Engineer: The target is a fimbrial protein from Escherichia.

Target sequence: MYGTISRDTPVDYSQPMANVYVRGDITAPQTCEINSLQPINFDFSTIPAADFSSVAGSAISARKITKTVTIKCENLGILNTDDITTSFYATEPSTDNSMVKTSNPNVGVKIYDKNNREISVNGGELPTDMGPSTVYGEKAGHVTFSAAPASLTGARPVPGTFTATATITIEIVR

Starting minibinder: MSKMEQLKRLLKYTVLELETGYIDVEFEDGEIKTFYVEIKGYGAKVYDEDGRQILLIEQVIKKKTVKPN

Predicted structure:
Amino acid sequence: MYGTISRDTPVDYSQPMANVYVRGDITAPQTCEINSLQPINFDFSTIPAADFSSVAGSAISARKITKTVTIKCENLGILNTDDITTSFYATEPSTDNSMVKTSNPNVGVKIYDKNNREISVNGGELPTDMGPSTVYGEKAGHVTFSAAPASLTGARPVPGTFTATATITIEIVR
Amino acid sequence: MSKMEQLKRLLKYTVLELETGYIDVEFEDGEIKTFYVEIKGYGAKVYDEDGRQILLIEQVIKKKTVKPN
Repeated sequence: MYGTISRDTPVDYSQPMANVYVRGDITAPQTCEINSLQPINFDFSTIPAADFSSVAGSAISARKITKTVTIKCENLGILNTDDITTSFYATEPSTDNSMVKTSNPNVGVKIYDKNNREISVNGGELPTDMGPSTVYGEKAGHVTFSAAPASLTGARPVPGTFTATATITIEIVR
Repeated sequence: MSKMEQLKRLLKYTVLELETGYIDVEFEDGEIKTFYVEIKGYGAKVYDEDGRQILLIEQVIKKKTVKPN
């Protein structure tokens, strides 16, 4: 079984096999991209183990990194009431959803919205800054969020590399 | 939990292990819906049965070193 919902419109009728689309009128597909399809990386550099607090949940504020990434959508429904909501999902959230777990069992990462408020890392919303739709059905904007390393357990972390992964899910609300 | 939220949570674990193509998703109420997933770079675009993009998912990677004090 195969198929594509992105249209690859034939550009040259001198080529064999123009595709016929089945769903009535052909419409340009709605499409959004974040960060120009580039990965979003937080590089906290080397952190001395002593910088991690003995208080579980305590972030290293001096190491907080803020990123603003672009969202660009084309061929949306035109209305300004069509909205874009953004959610953050840690691959492994802490049990209270306050931190992203990392490969180091004593290191977590806290996530903050553009107003410097902590969010749940298991579906917490990140407010966006979206401009109005253009007459061509384009909508552009950005989302701003921050990440800081934190003490996950209160125990001093063992030295070594730590990694963590998460996803940002952008819902297009019609 | 809404079907959109169920879909988001399913895909947070699996999206970059998928290939471009159709997936069938069974929701908590037993309903099965088909989505088209287009893998793009470090993320994915998810389209509903009407060909409209409903989700964009982007991977965020965090990597660092803890050193001895």

Analyst: All structures and outcomes here are computed predictions rather than measurements, and real binding may differ.

Engineer: Is the Q53N candidate predicted to be better, worse or a tie?

Analyst: Worse, so the starting design remains the baseline. The replacement shortens a binder loop side chain by one carbon and keeps its amide. Neither version can be placed reliably on the target, so contacts cannot explain the difference.

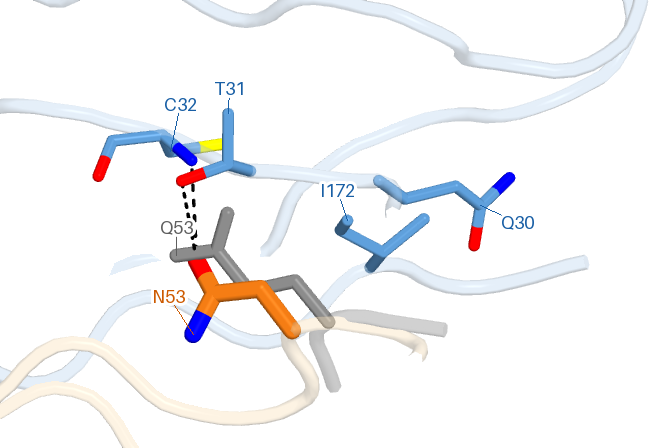
Q53N, with the old side chain gray, the new one orange, and target Q30, T31, C32 and I172 blue. Only one of the repeated predictions is pictured each time, with dashes for its possible hydrogen bonds; some don't hold up in repeat predictions, and the text doesn't count them.

Engineer: Is the binder expected to bind better with K12S?

Analyst: Yes, better, and this becomes the baseline. The binder now takes a well-defined position, with S12 in its helix lying against target Y89 and T167 and hydrogen bonding to T167 and T169. A small hydroxyl probably suits these threonines better than a long, charged lysine.

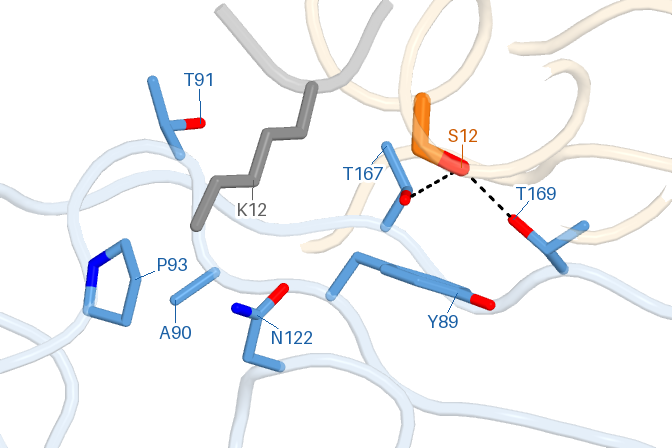
K12S with target Y89, T167 and T169.

Engineer: True or false: K62I strengthens predicted binding.

Analyst: True, by a large margin, and it is carried forward. In binder strand 4, either residue touches target F42, V109 and A164 and makes a backbone hydrogen bond with A164. Isoleucine also reaches target F44. The likely benefit is filling a hydrophobic patch without burying a charge.

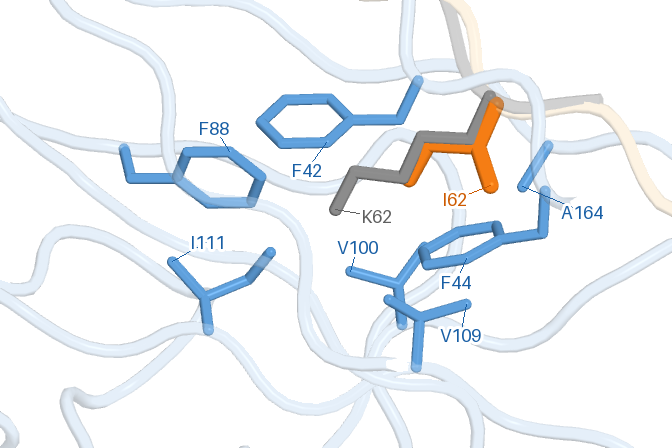
K62I with target F42, F44, V109 and A164.

Engineer: How does L55Q rate in the predictions: better, worse or tied?

Analyst: Far worse, so leucine stays. This strand 4 side chain moves from target E171 to T169. Binder V60 loses contact with target T167, while binder K45 gains a hydrogen bond to target T31. A polar amide may seat the strand less well than leucine does.

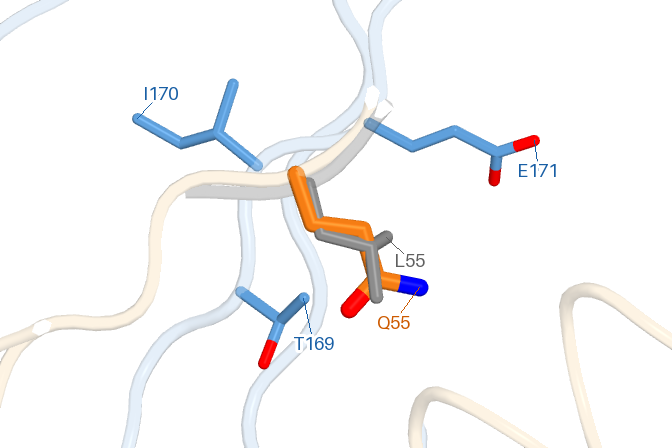
L55Q with target T169, I170 and E171.

Engineer: Does modelled binding improve with E5L?

Analyst: No, it is about the same, and the baseline stands. E5 in the binder helix hydrogen bonds to target Y89, which leucine only grazes. Binder R9 also loses its bond to the backbone of target N122, while binder Q53 gains contact with target C32. Those two hydrogen bonds appear dispensable here.

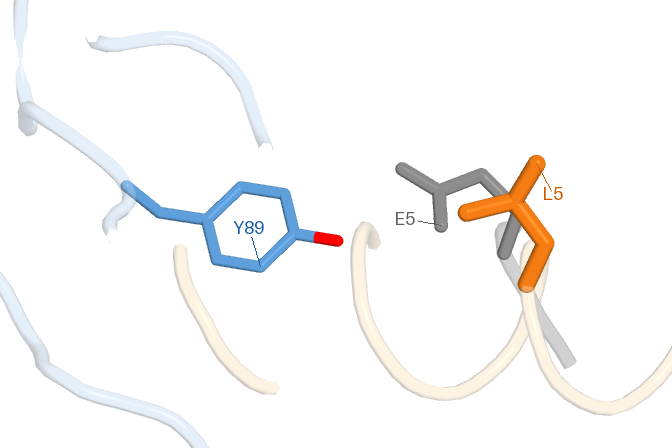
E5L with target Y89.

Engineer: True or false: L10P is expected to strengthen binding.

Analyst: False; predicted binding is much weaker, and L10 stays. Neither residue has a consistent target contact, but proline lacks a backbone NH and probably distorts the helix. That would explain why binder M4 leaves target E171, and binder E5 and K8 lose their hydrogen bond and packing, respectively, with target Y89. A new bond from binder K45 to target T31 does not compensate.

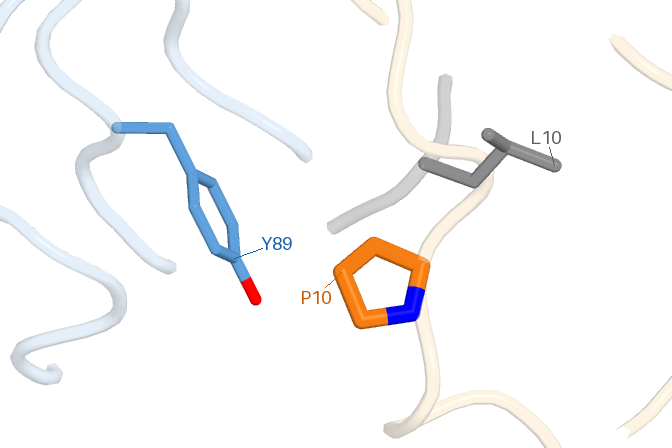
L10P with target Y89, the old binder overlaid on the new pose.

Engineer: Better, worse or tie: what is the prediction for T65K?

Analyst: A tie, so it is not adopted. Both strand 4 residues rest against target T46 and pair with the backbone of target I47, a bond that needs no particular side chain. Binder N69 loses its hydrogen bond to target R156 at no evident cost.

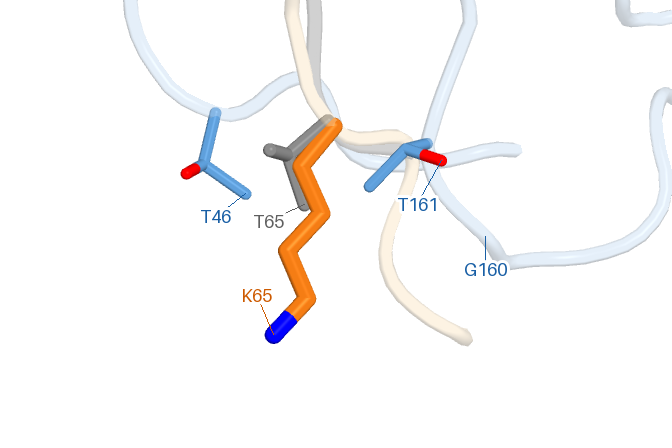
T65K with target T46, G160 and T161.

Engineer: Is L55P+K64Q predicted to bind better?

Analyst: No, far worse, and both are dropped. In the baseline, binder L55 touches target E171, while binder K64 touches target F44, I47, P149 and F162. The candidate has no dependable placement at all. Proline may disrupt the backbone pairing of strand 4, but its effect cannot be separated from that of K64Q.

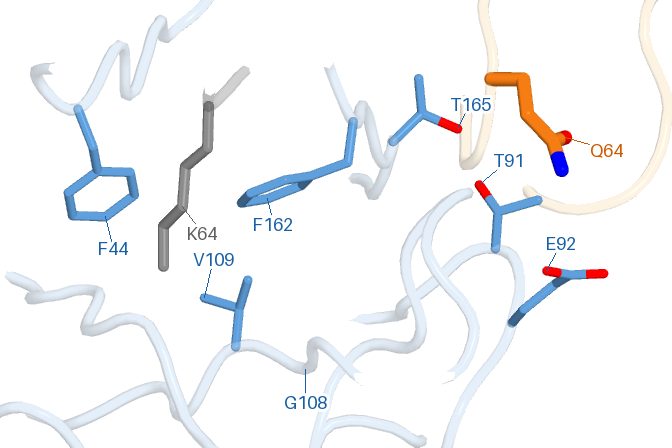
K64Q with target F44 and F162, the candidate overlaid on the earlier design's pose.

Engineer: True or false: K64S improves computed binding.

Analyst: True, greatly, and it joins the baseline. Serine gives up lysine's contacts with target I47 and P149, keeps F44 and F162, including the F162 backbone pairing, and adds a hydrogen bond to the F44 backbone. Binder T65 now pairs with target S45, and binder Q53 and K63 touch target C32 and T161, respectively.

There are losses too: binder K40 with target L37, binder I62 with target F44, and binder N69's bond to target R156. On balance, a small polar residue seems to let the strand settle closer to the target backbone.

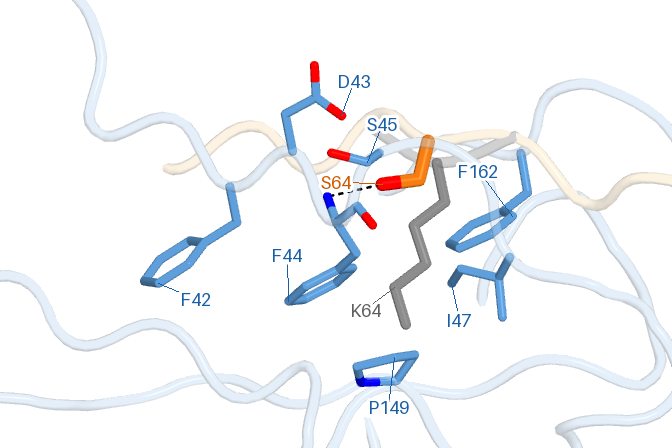
K64S with target F44, S45, I47, P149 and F162.

Engineer: Which predicted label fits Y13K+L16F: better, worse or tie?

Analyst: Better, and both are carried forward. Their own contacts hardly explain it. In the binder helix, Y13 rests on target T91, which K13 only brushes, and L16's contact with target T165 gives way to a glancing one between F16 and target T167. Binder S12's hydrogen bonds to target T167 and T169, which come and go between candidates, reappear. The helix may sit better, but neither replacement can be credited alone.

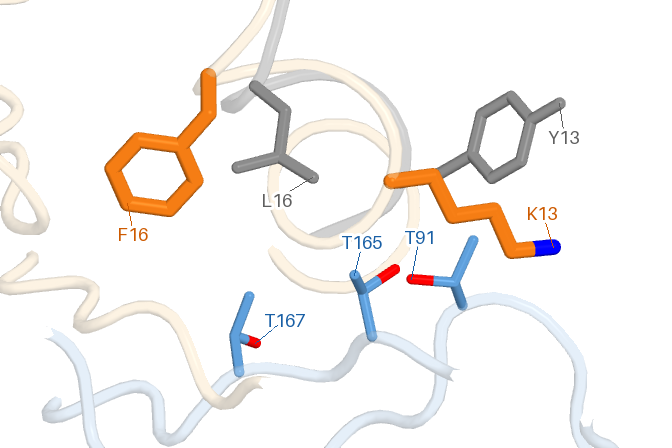
Y13K+L16F with target T91, T165 and T167.

Engineer: Does E58Q give better predicted binding?

Analyst: No, about the same, so E58 stays. Both strand 4 residues lie against target I34 and I40 and pair with the I168 backbone. Glutamine adds a hydrogen bond to the backbone of target Q38, and binder K40's backbone gains one to target S36. Such bonds may offer little over bonds to water.

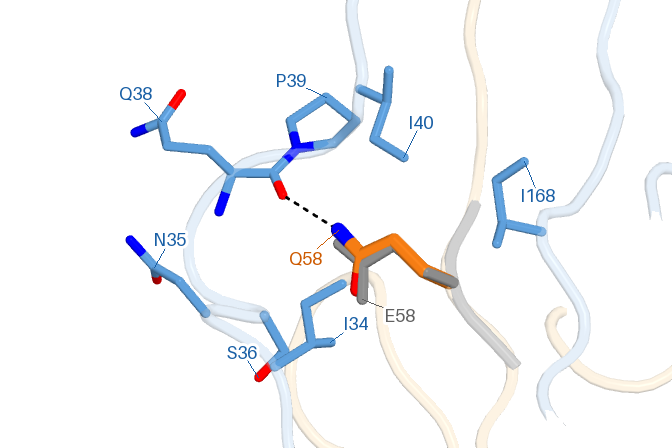
E58Q with target I34, S36, Q38, I40 and I168.

Engineer: True or false: on the present baseline, T65K strengthens modelled binding.

Analyst: False; the prediction is essentially unchanged, and threonine remains. Lysine keeps the backbone bonds to target S45 and I47 but loses the packing against T46. This suggests that the position works mainly through its backbone.

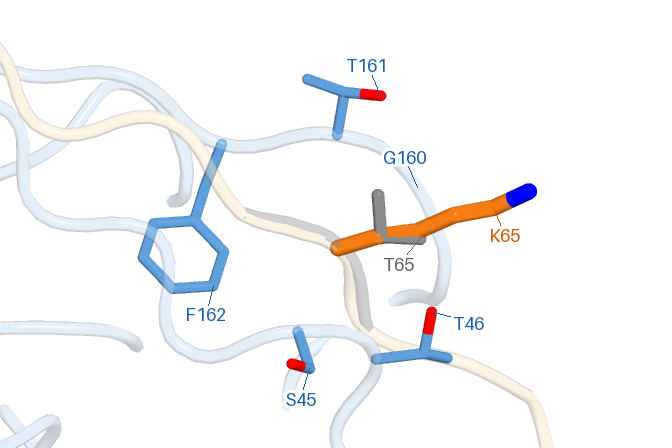
T65K with target S45, T46, G160 and T161.

Engineer: Is K8Y computed to be better, worse or level?

Analyst: Worse, so K8 is retained. From the binder helix, either side chain lies across target Y89, T169 and E171, but only lysine forms a salt bridge with E171. Binder E5 also loses target Y89. Binder S12 bonds to target T167 through its backbone instead of its side chain, and new contacts from binder K13 and F16 to target N122 and T167 do not make up the loss. The charge pairing plausibly matters.

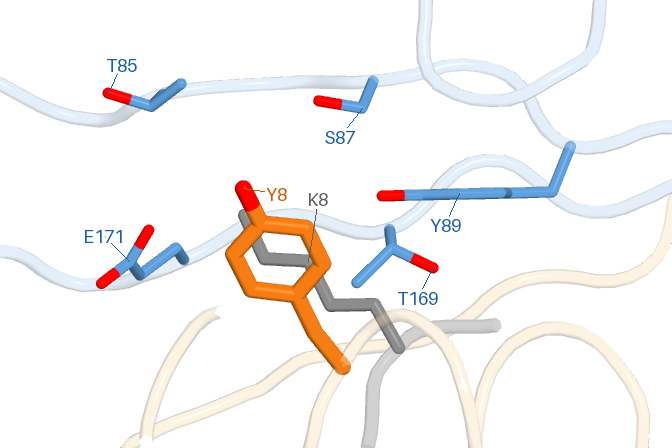
K8Y with target Y89, T169 and E171.

Engineer: Should we expect tighter binding from L55Y+T65Y?

Analyst: No, the prediction is about the same, and neither is kept. Binder Y55 retains target E171 and adds T169. Binder Y65 keeps its backbone bonds and target T46, adding G160 and T161. In the helix, binder S12, K13 and F16 gain contacts, while binder M4 loses target E171 and binder E5 loses target Y89. The tyrosines appear to fit as a pair, with gains and losses perhaps cancelling.

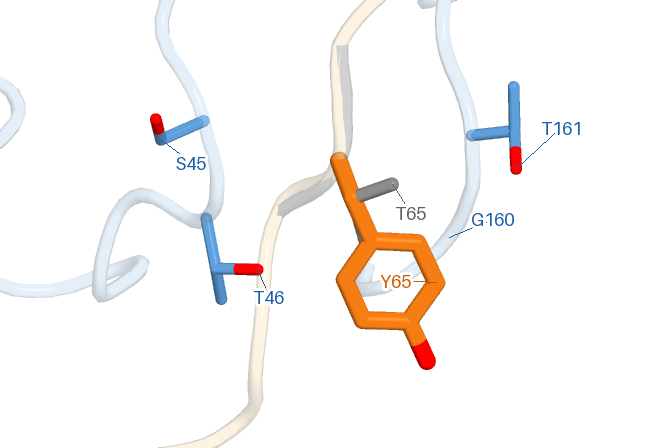
T65Y with target S45, T46, G160 and T161.

Engineer: True or false: Y36Q+E58S raises predicted affinity.

Analyst: False; it is essentially unchanged, and the baseline holds. Position 36, in binder strand 2, has no lasting target contact either way. Binder S58 loses target I40 but keeps I34 and the I168 backbone bond. Binder K45, V60 and N69 pick up target E33, I168 and P48, respectively. Backbone pairing survives with glutamate, glutamine and serine at binder position 58, which may explain its tolerance.

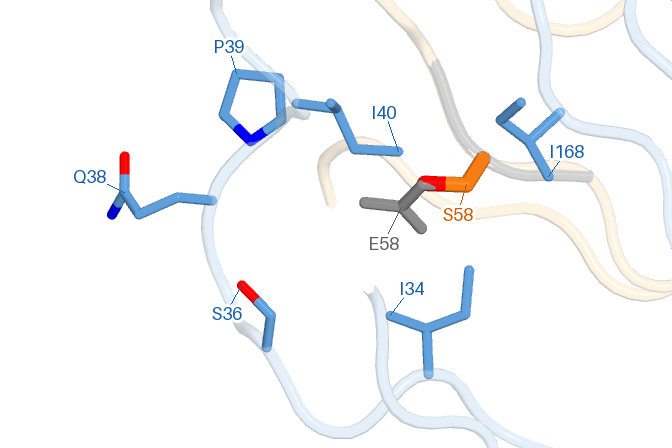
E58S with target I34, I40 and I168.

Engineer: How would you tag the prediction for V60I: better, worse or tie?

Analyst: Tie, so valine stays. In strand 4 it already contacts target I40, F42, A166 and T167 and pairs with the A166 backbone. Isoleucine keeps all that and extends to target F88 and F145. The pocket apparently has room for the extra carbon, but valine fills it well enough.

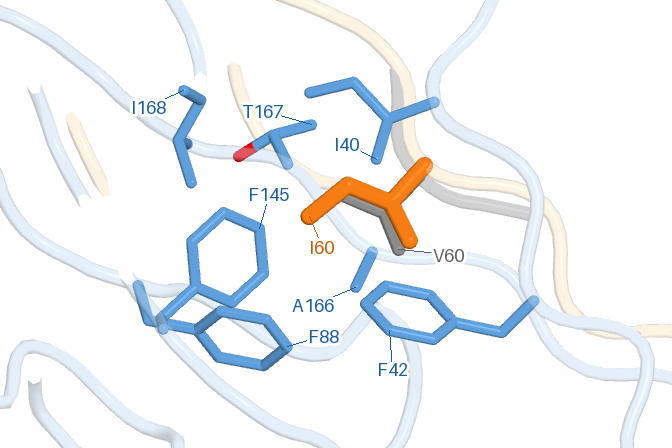
V60I with target I40, F42, F88, F145 and A166.

Engineer: Is binding predicted to improve with Y47N?

Analyst: No, it is about the same, and Y47 remains. This binder strand 3 tyrosine only skims target T31, and asparagine makes no consistent contact, so the position looks peripheral. Binder S12 loses its hydrogen bonds to target T167 and T169, while binder K45 and V60 gain target E33 and I168. Those serine bonds alone therefore seem not to decide the outcome.

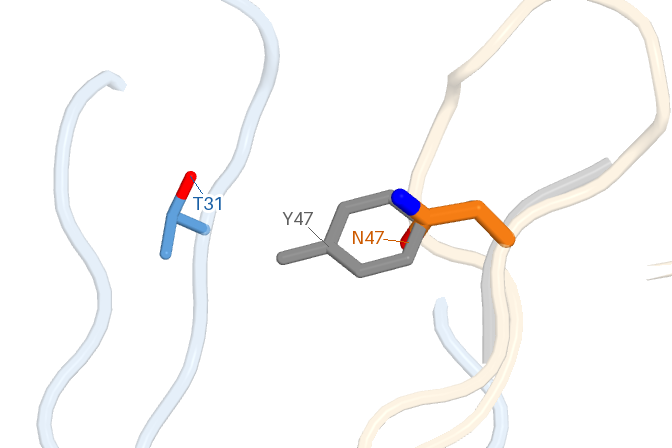
Y47N with target T31.

Engineer: True or false: K13R+I57L strengthens computed binding.

Analyst: False; the prediction hardly moves, and neither is adopted. In the helix, binder R13 brushes target A90 as well as T91. In strand 4, binder L57 covers target T167 and T169 as isoleucine does. Binder V60 gains target I168, and binder S12's bond to target T167 shifts to the serine's backbone. Both replacements preserve the side-chain chemistry, which fits the tie.

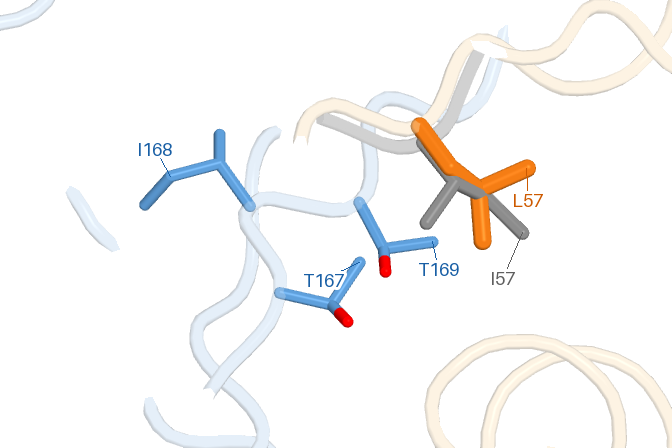
I57L with target T167, I168 and T169.

Engineer: Which candidate is best overall?

Analyst: The one carrying K12S+Y13K+L16F+K62I+K64S. It is predicted to bind far better than the start, with a confidently modelled interface.

Final sequence: MSKMEQLKRLLSKTVFELETGYIDVEFEDGEIKTFYVEIKGYGAKVYDEDGRQILLIEQVIIKSTVKPN

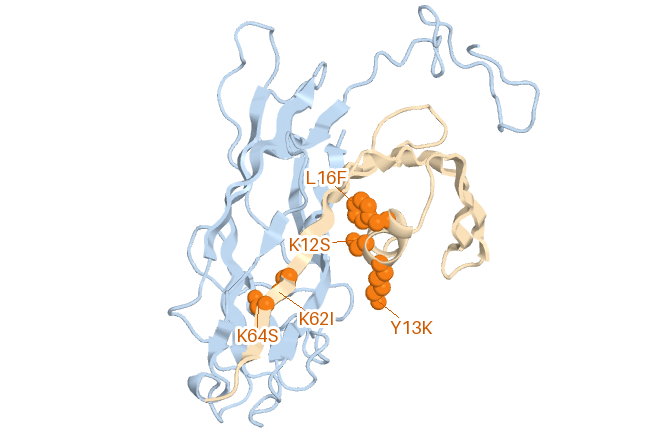
The final complex, with the target pale blue, the binder pale orange, and side chains that differ from the start as orange spheres.

Engineer: What does this target want from a binder?

Analyst: The predictions favor a long strand that pairs with target backbone on both sides. Binder strand 4, from I54 to K67, bonds along target I40 to A49 on one edge and G160 to I172 on the other. Hydrophobic side chains fill the groove between them: binder L56 against target I34 and I170, binder V60 and I62 around target F42, and binder V66 against target F52 and F162. Lysine is strongly disfavored at binder positions 62 and 64, where isoleucine and a small, hydrogen-bonding serine, respectively, do much better.

The binder helix adds a second surface over target Y89, T167, T169 and E171. There the predictions favor a small serine at binder position 12, a positive lysine at 8 facing target E171, and binder K13 and F16 as a pair.

They argue against proline in the helix, even where it does not touch the target, and probably in the pairing strand. They also prefer glutamine to asparagine at binder position 53, tested only in the starting design, and leucine to glutamine at 55, where tyrosine is tolerated alongside T65Y. Binder positions 58 and 65 accept varied side chains while their backbone bonds hold, and extra contacts there bring no predicted gain.